# Side-chain changes in a minibinder against endolysin

A lone phenylalanine is the only aromatic residue at this site on endolysin, set among aliphatic and polar side chains on helices and their adjoining loops. The binder is a 72-residue helical miniprotein. All structures and binding effects described here are inferred by computation, not observed in experiments.

Target sequence: MLSNKIKAALAGSSLLGASLFAVIESNEGLSLTAYKDSAGVPTICYGETKGVKMGQKATLSQCQAMLIQSAGEHAKALDGLPMHLTDVQLLGAIDLTYNIGVSGFKNSTVKRKLMQGDNKGAAQAVLAWRYITVKGKKYDCSVKANKVCYGLWKRRVWESQAIGNEFKSMQAAVAAMPK

Starting binder: MRRRRYSPEEKSEMFSYAERLSRKVRRRERNGEDTARTEELILALIRAIIQASRRNGEAFEAMKAAAEELLR

Predicted starting complex, target first:
Amino acid sequence: MLSNKIKAALAGSSLLGASLFAVIESNEGLSLTAYKDSAGVPTICYGETKGVKMGQKATLSQCQAMLIQSAGEHAKALDGLPMHLTDVQLLGAIDLTYNIGVSGFKNSTVKRKLMQGDNKGAAQAVLAWRYITVKGKKYDCSVKANKVCYGLWKRRVWESQAIGNEFKSMQAAVAAMPK
Amino acid sequence: MRRRRYSPEEKSEMFSYAERLSRKVRRRERNGEDTARTEELILALIRAIIQASRRNGEAFEAMKAAAEELLR
């Protein structure tokens, strides 16, 4: 199962594990002190909410351990996918899962296309995840003028390229991360 | 002084060190050797590539020196 490969990569400090960690860290941000997210939920570290209470503090090391555990849980969304997916595809799929959720990925066209071996179809399906609603108004984040969420579109393009196996190496994928 | 981004050549060099260090970690783990410093350096190199902006040129030279030491 791919979830076991991802857990082992994170535990063994492999190049895949380090790349996963750094990508998730870059996208989720870090807080050593509990804060309330936009829904009012107590959150800490790299977006962890399970058991978090306001006033809680964590060390960097504790946040890193929580991220390893969280990444392992998110990796379960990938179970059932072909074991021959490249490390670049795994990187993109995990990043997408963090953004759209475990249930969102499990039920997605992206996952179905990857199960079929259709990398190009999966990459295209990633790009459909580009809308948000803010104060009752729906925004297409692929439109550059929609600055409230254009950064999400840049993320989707990167994830699409990774999932479609369009980067020629892990180095190329990591170097192309939007900031 | 104006900040500059790491060049493609610098990013390639950082990644090469991370790859070589990751192979070293696997060997050291099999031998029961400590890997903590090597693991930290691998992550630091990947983070530097992702950030896309130069934070400290001395930091890159220090990472290269540390990588050379750990790869001996």
């Amino acid at each position: 199962m791919l979830s076991n490969k991802i857990k082992a990569a994170l535990a063994g400090s492999s190049l895949l594990g380090a790349s996963l960690f750094a990508v998730i860290e870059s996208n989720e941000g870090l807080s050593l002190t509990a804060y309330k997210d936009s829904a009012g939920v107590p959150t800490i570290c790299y977006g962890e909410t399970k058991g978090v209470k306001m006033g809680q503090k964590a060390t960097l090391s504790q946040c890193q351990a929580m991220l390893i555990q969280s990444a392992g849980e998110h990796a379960k969304a990938l179970d059932g996918l072909p074991m021959h997916l490249t490390d670049v595809q795994l990187l993109g799929a995990i990043d997408l899962t963090y953004n759209i959720g475990v249930s969102g990925f499990k039920n997605s066209t992206v996952k179905r296309k990857l199960m079929q071996g259709d990398n190009k179809g999966a990459a295209q399906a990633v790009l459909a995840w580009r809308y948000i609603t803010v104060k009752g108004k729906k925004y297409d984040c692929s439109v550059k003028a929609n600055k409230v969420c254009y950064g999400l579109w840049k993320r989707r393009v990167w994830e699409s390229q990774a999932i479609g196996n369009e980067f020629k190496s892990m180095q190329a994928a990591v170097a192309a991360m939007p900031k | 002084m104006r900040r500059r981004r790491y060049s493609p050549e610098e990013k390639s060099e950082m990644f090469s060190y991370a790859e070589r260090l990751s192979r070293k970690v696997r060997r050291r783990e099999r031998n029961g050797e400590d890997t903590a410093r090597t693991e930290e350096l691998i992550l630091a190199l990947i983070r530097a590539i992702i950030q896309a902006s130069r934070r400290n040129g001395e930091a890159f030279e220090a990472m290269k020196a540390a990588a050379e030491e750990l790869l001996r």

Mutations are always in the binder. Each mutant is built from and compared with the template, the best design up to that point.

## 1. R5Y+A18F+S22M

Loop residue Arg5 grazes target Lys179, while Ala18 and Ser22 on binder helix 1 brush target Leu15. The mutant is predicted to impair binding severely. It has no reliable placement, possibly because the larger side chains crowd Leu15.

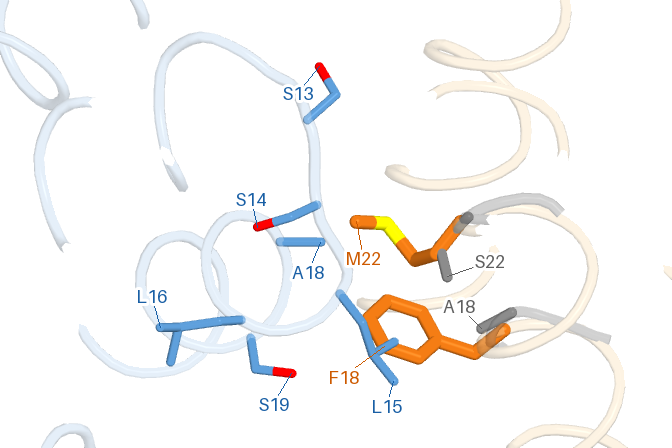
S22M and A18F are overlaid on the template's pose near target Ser13, Leu15 and Ser19, with old side chains gray, new ones orange and target residues blue. Here and below, any dashes link polar atoms that lie close in one sampled model; only those that persist from model to model count as bonds in the text.

## 2. F15H+I46F

Phe15 lies against target Leu15, Met170 and Gln171, and Ile46 on binder helix 2 meets target Ala22. This pair falls far below the template in predicted binding. No dependable complex forms. Histidine may be too polar for its patch, or phenylalanine too bulky for position 46.

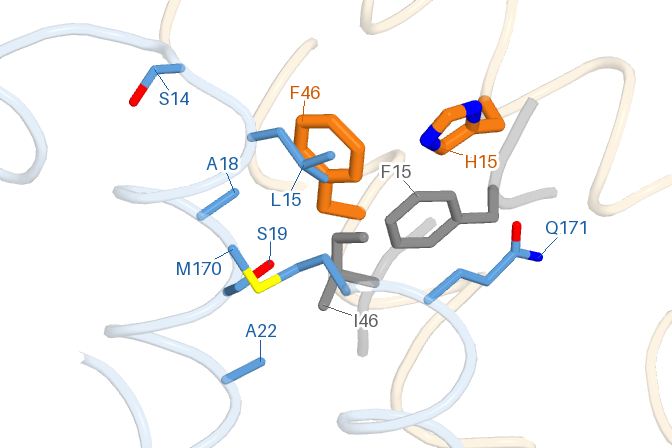
I46F and F15H are shown with target Leu15, Ala22, Met170 and Gln171.

## 3. S12D+I42V+I46V

Ser12 skims target Gln171, Ile42 skims target Ser13 and Ala18, and Ile46 contacts target Ala22. The computed result is a loss in affinity. Asp12 hydrogen-bonds to Gln171, Val42 loses Ser13, and Val46 adds Ala18. These contacts do not clearly explain the decline.

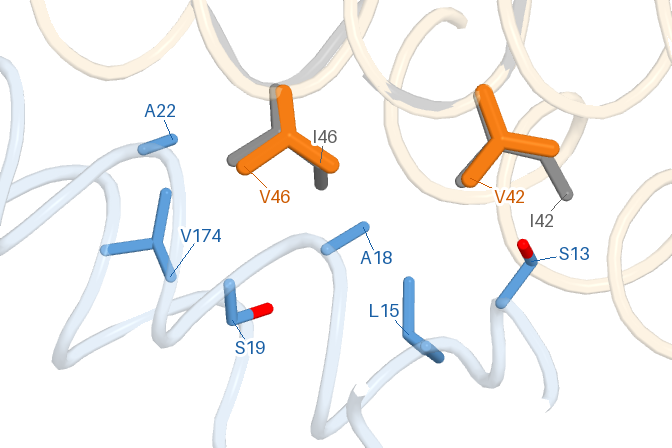
I46V and I42V are shown with target Ser13, Ala18 and Ala22.

## 4. A36R+E39Q

Ala36 has no stable partner, while Glu39 touches and hydrogen-bonds to target Ser13. The mutant is predicted to improve binding and becomes the template. Gln39 keeps both interactions and Arg36 gains none, so contacts leave the gain unexplained. The more positive net charge may contribute.

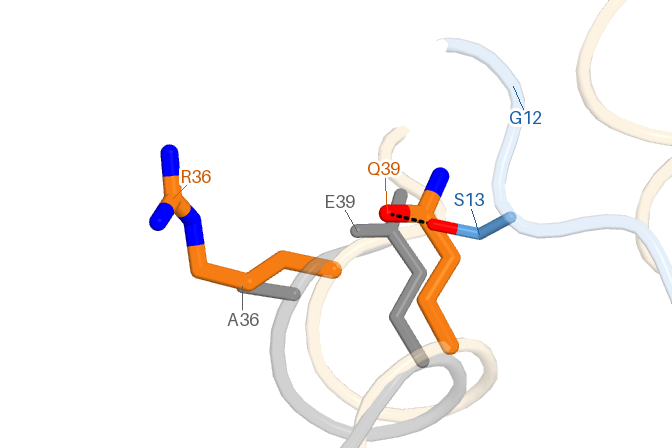
E39Q and A36R are shown with target Gly12 and Ser13.

## 5. K11L+I50V+Q51P

Lys11 grazes target Ala175, and Ile50 contacts target Ala22, Val23, Val174 and Met177. Gln51 hydrogen-bonds to target Glu25 and the Ala22 backbone, and touches Ser26. The mutant greatly underperforms the template in modelled binding.

Leu11 only brushes Gln171, Val50 retains just Val174 and Met177, and Pro51 turns to Ala175 and Met177. Binder Leu43 also leaves target Phe21, and binder Ser12 loses a hydrogen bond to Gln171. Proline cannot donate hydrogen bonds and may distort the loop.

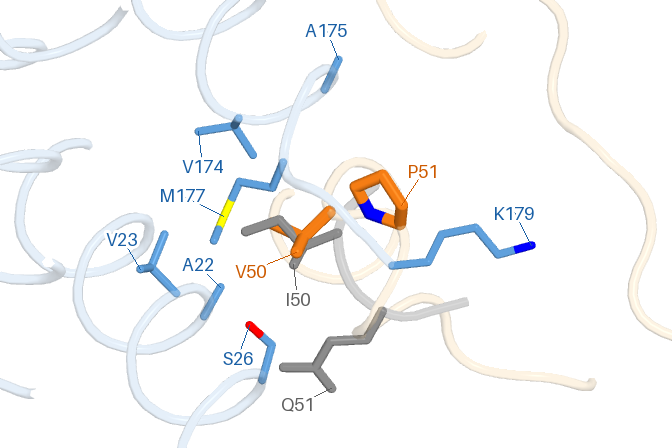
I50V and Q51P are shown with target Ala22, Val174, Ala175 and Met177.

## 6. Q39R+I46V+I50V

Gln39 hydrogen-bonds to target Ser13, Ile46 meets target Ala22, and Ile50 spans target Ala22, Val23, Val174 and Met177. Affinity is expected to fall. Arg39 touches Ser13 without the bond, Val46 moves to Ala18, and Val50 loses Val23. The likely cost is giving up interactions with little in return.

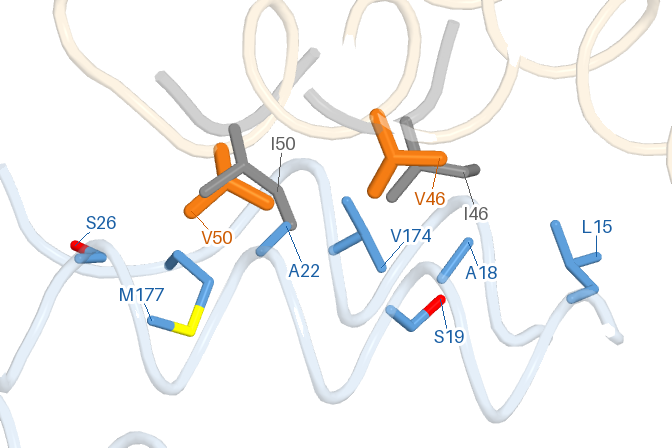
I50V and I46V are shown with target Ala18, Ala22, Val174 and Met177.

## 7. V25A+R47A+I50A

Val25 makes no lasting contact, Arg47 forms a salt bridge with target Glu25, and Ile50 lies between target Ala22, Val23, Val174 and Met177. These mutations are predicted to strengthen binding and are carried forward.

The alanines touch the target only lightly, and the salt bridge disappears, as do Gln39's bond to Ser13 and Ile46's contact with Ala22. However, binder Ser22 and Glu29 now hydrogen-bond to the target Ser13 backbone, and Gln39 reaches Gly12. Removing bulk may let the binder settle against this loop.

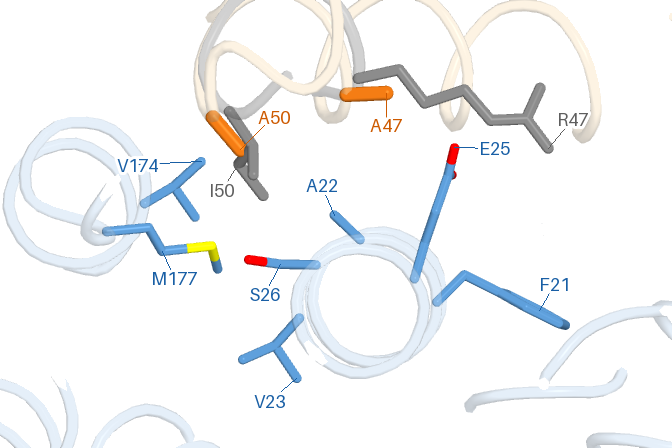
I50A and R47A are shown with target Ala22, Glu25, Val174 and Met177.

## 8. R5K+K11E+E29N

Arg5 rests on target Lys179, Lys11 skims target Gln171 and Ala175, and Glu29 hydrogen-bonds to the backbone and side chain of target Ser13. Predicted binding is far weaker than the template's. The binder's position becomes uncertain. Asparagine may be too short to reach Ser13, though the charge reversal at position 11 could also matter.

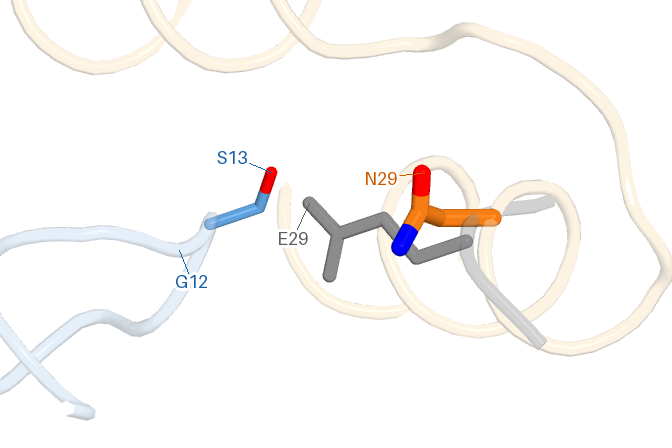
E29N is overlaid on the template's pose beside target Gly12 and Ser13.

## 9. F15W+I42S+I49M

Phe15 covers target Leu15, Met170 and Gln171, Ile42 meets target Ser13, and Ile49 meets target Val174 and Ala175. The calculation indicates reduced affinity.

Trp15 adds Val174 and Met49 adds Gln171, while binder Lys11 and Glu40 engage target Ala175 and Leu60, respectively. Ser42, however, only grazes target Leu15 and Ala18, and Gln39 leaves Gly12. Poorer packing at the target's loop may outweigh the additions.

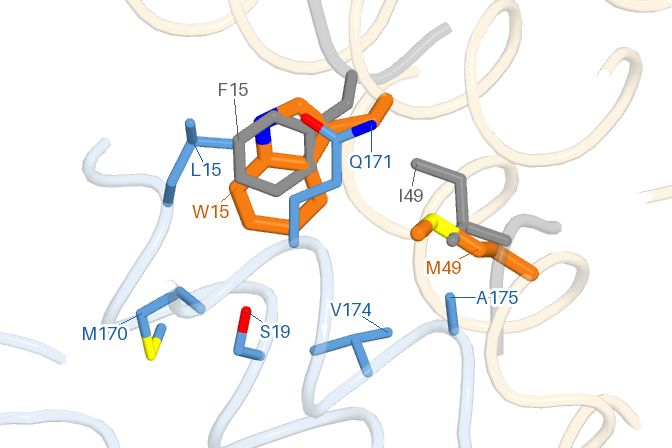
F15W and I49M are shown with target Leu15, Gln171, Val174 and Ala175.

## 10. Q39T+A50Y

Gln39 lies along target Gly12 and Ser13, and Ala50 sits lightly on target Ala22, Val174 and Met177. The pair is predicted to weaken binding sharply. No trustworthy pose emerges. Tyrosine may overfill the space at position 50, and threonine may fall short of the loop.

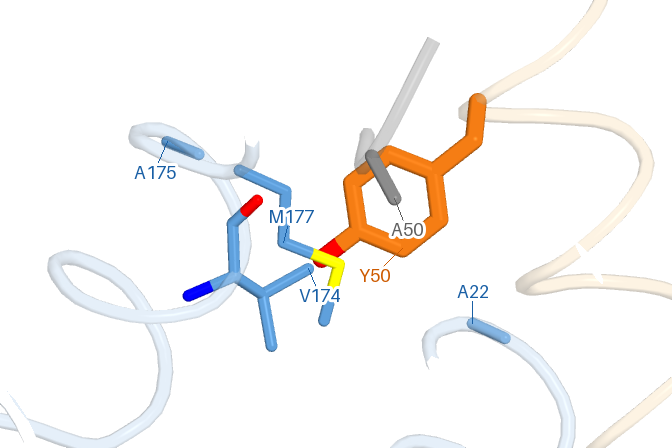
A50Y is overlaid on the template's pose among target Ala22, Val174 and Met177.

## 11. L43T+I49V+S53R

Leu43 contacts target Ala18 and Phe21, Ile49 contacts target Val174 and Ala175, and loop residue Ser53 has no steady partner. This mutant outperforms the template in predicted binding and replaces it.

Thr43 keeps Phe21 and hydrogen-bonds to target Gln64, Val49 keeps both partners, and Arg53 forms a salt bridge with target Glu25. Binder Lys11 bonds to the Ala175 backbone, Phe15 reaches Val174, and Glu40 reaches Leu60. Pairing Glu25 with a positive charge again plausibly helps, although no mutant isolates it.

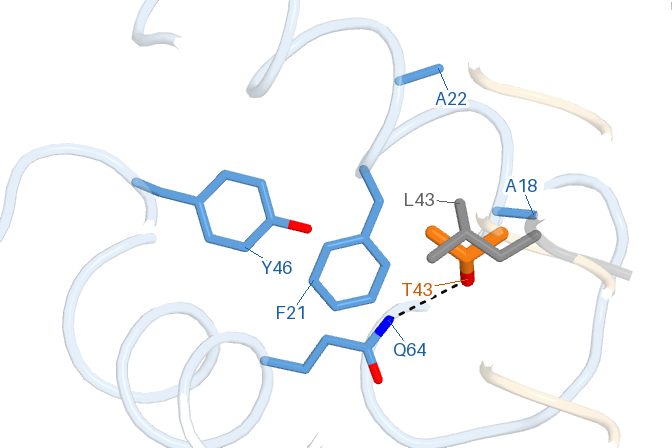
L43T is shown with target Ala18, Phe21 and Gln64.

## 12. S12D+E40V

Ser12 brushes target Gln171, while Glu40 touches target Leu60 and hydrogen-bonds to the Ser61 backbone. The computed effect is a large loss in affinity. The complex cannot be modelled reliably. Valine's side chain cannot hydrogen-bond, but S12D also appears in unfavorable mutant 3, so either could be responsible.

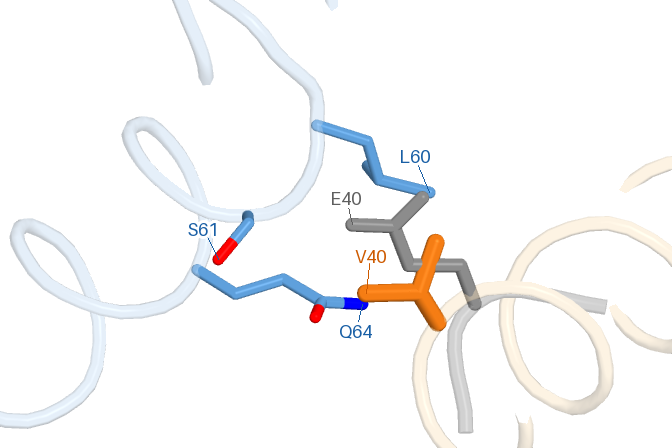
E40V is overlaid on the template's pose near target Leu60, Ser61 and Gln64.

## 13. E40H+T43V+I46V

Glu40 engages target Leu60 and Ser61, Thr43 engages target Phe21 and Gln64, and Ile46 lies on target Ala18 and Ser19. The combination is predicted to enhance binding and becomes the template.

His40 contacts Leu60 and Ser61 and hydrogen-bonds to the latter. Val43 covers Ala18 and Phe21, binder Gln39 takes over the bond to Gln64, and Val46 keeps its partners. Nonpolar valine probably suits the Phe21 patch. I46V also occurs in two unfavorable mutants, so its own contribution is unclear.

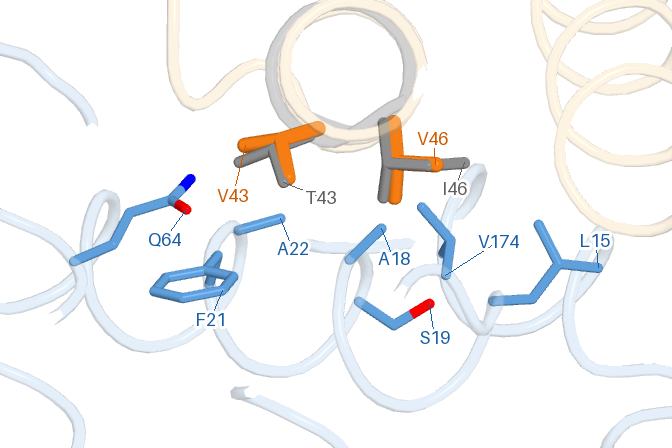
I46V and T43V are shown with target Ala18, Ser19, Phe21 and Gln64.

## 14. E29R+R36F

Glu29 hydrogen-bonds to target Ser13, and Arg36 skims target Ser61. The mutant trails the template by a wide margin in modelled binding.

Arg29 merely grazes target Ala11 and Gly12, and Phe36 still skims Ser61. Binder Ile42 gains Ser13, but Ser22, Gln39 and Ala52 lose interactions with target Leu15, Gln64 and Ser26, respectively. Arginine probably cannot replace glutamate as a hydrogen-bond acceptor here.

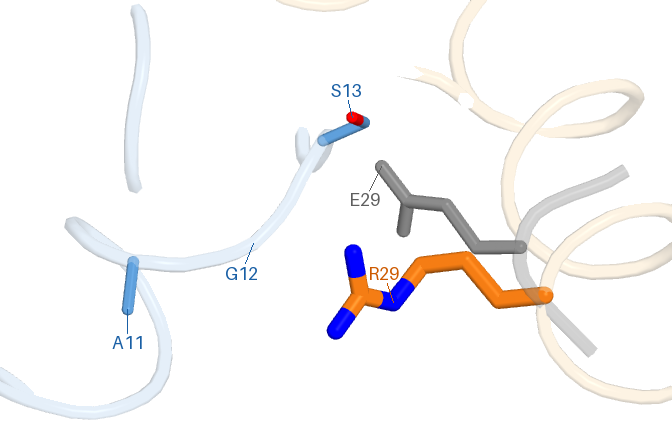
E29R is shown with target Ala11, Gly12 and Ser13.

## 15. K11R+E19P

Lys11 touches target Ala175 and hydrogen-bonds to its backbone, while Glu19 rests on target Leu15. A steep drop in affinity is predicted. No pose is well supported. Proline within helix 1 likely disrupts it, whereas K11R conserves charge.

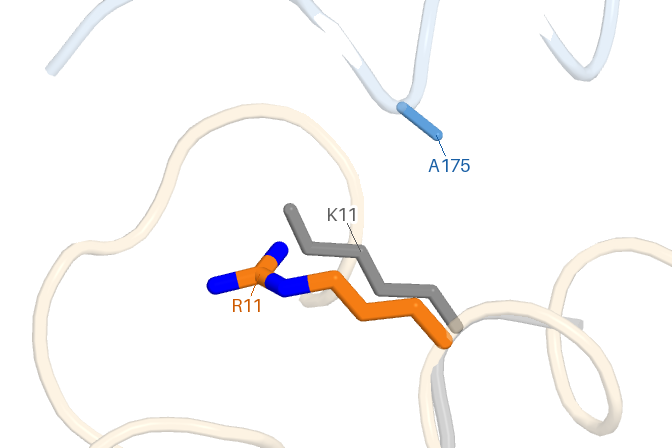
K11R is overlaid on the template's pose beside target Ala175.

## 16. K11E+F15V+R53M

Lys11 bonds to the target Ala175 backbone, Phe15 covers target Leu15, Met170, Gln171 and Val174, and Arg53 pairs with target Glu25. The mutations are predicted to impair binding greatly. The binder finds no convincing position, probably because a hydrogen-bond donor, an aromatic ring and a salt bridge are removed together.

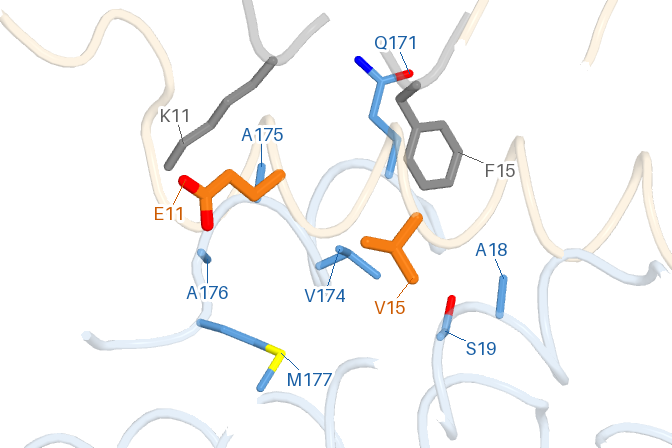
F15V and K11E are overlaid on the template's pose near target Gln171, Val174 and Ala175.

## 17. Q39L+V46L

Gln39 touches target Ser13 and hydrogen-bonds to target Gln64, while Val46 contacts target Ala18 and Ser19. This pair markedly underperforms the template in computed binding.

Leu39 loses the bond and only brushes Ser13, while Leu46 keeps its partners. The pose shifts, drawing binder Ser22 off target Leu15 and Arg53 out of its packing against Glu25. The lost polar link or the added bulk could be the cause.

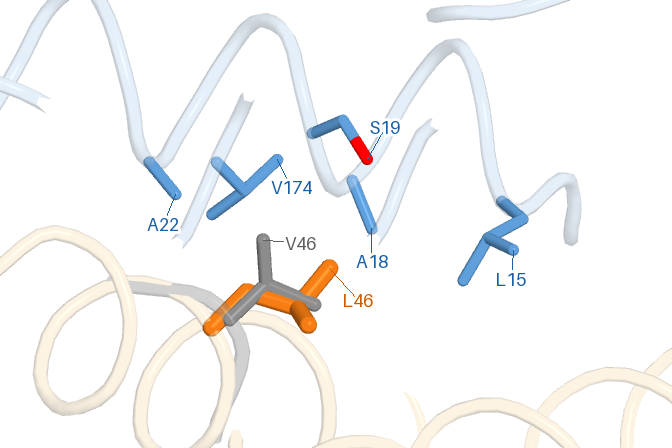
V46L is shown with target Ala18, Ser19 and Ala22.

## Final design and target preferences

Mutant 13 is the best design overall, with a confidently modelled interface and much stronger predicted binding than the start. It carries V25A+A36R+E39Q+E40H+L43V+I46V+R47A+I49V+I50A+S53R.

Final binder: MRRRRYSPEEKSEMFSYAERLSRKARRRERNGEDTRRTQHLIVALVAAVAQARRRNGEAFEAMKAAAEELLR

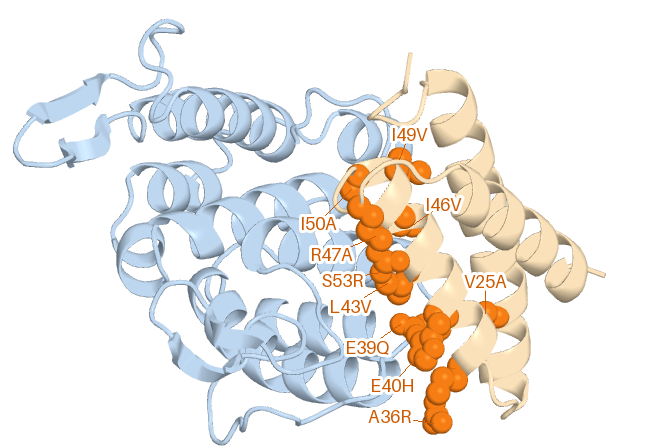
The final complex shows the target in pale blue, the binder in pale orange and side chains that differ from the start as orange spheres.

The predictions favor compact nonpolar residues on binder helix 2: Val43 against target Ala18 and Phe21, Val46 against Ala18 and Ser19, Val49 against Val174 and Ala175, and Ala50 against Met177. On helix 1, they favor keeping Phe15 over target Leu15, Met170, Gln171 and Val174, with Glu19 also resting on Leu15.

Around this core, they favor polar partners. Binder Ser22 and Glu29 bond to target Ser13, Gln39 to Gln64, His40 to Ser61 and Lys11 to the Ala175 backbone, while Arg53 pairs with Glu25.

They disfavor aromatic bulk at binder positions 18, 46 and 50, proline at 19 or 51, acidic residues at 11 or 12, aliphatic residues at 39 or 40, and replacement of Phe15 or Glu29. Because every mutant combines several mutations, these preferences remain inferences about individual positions.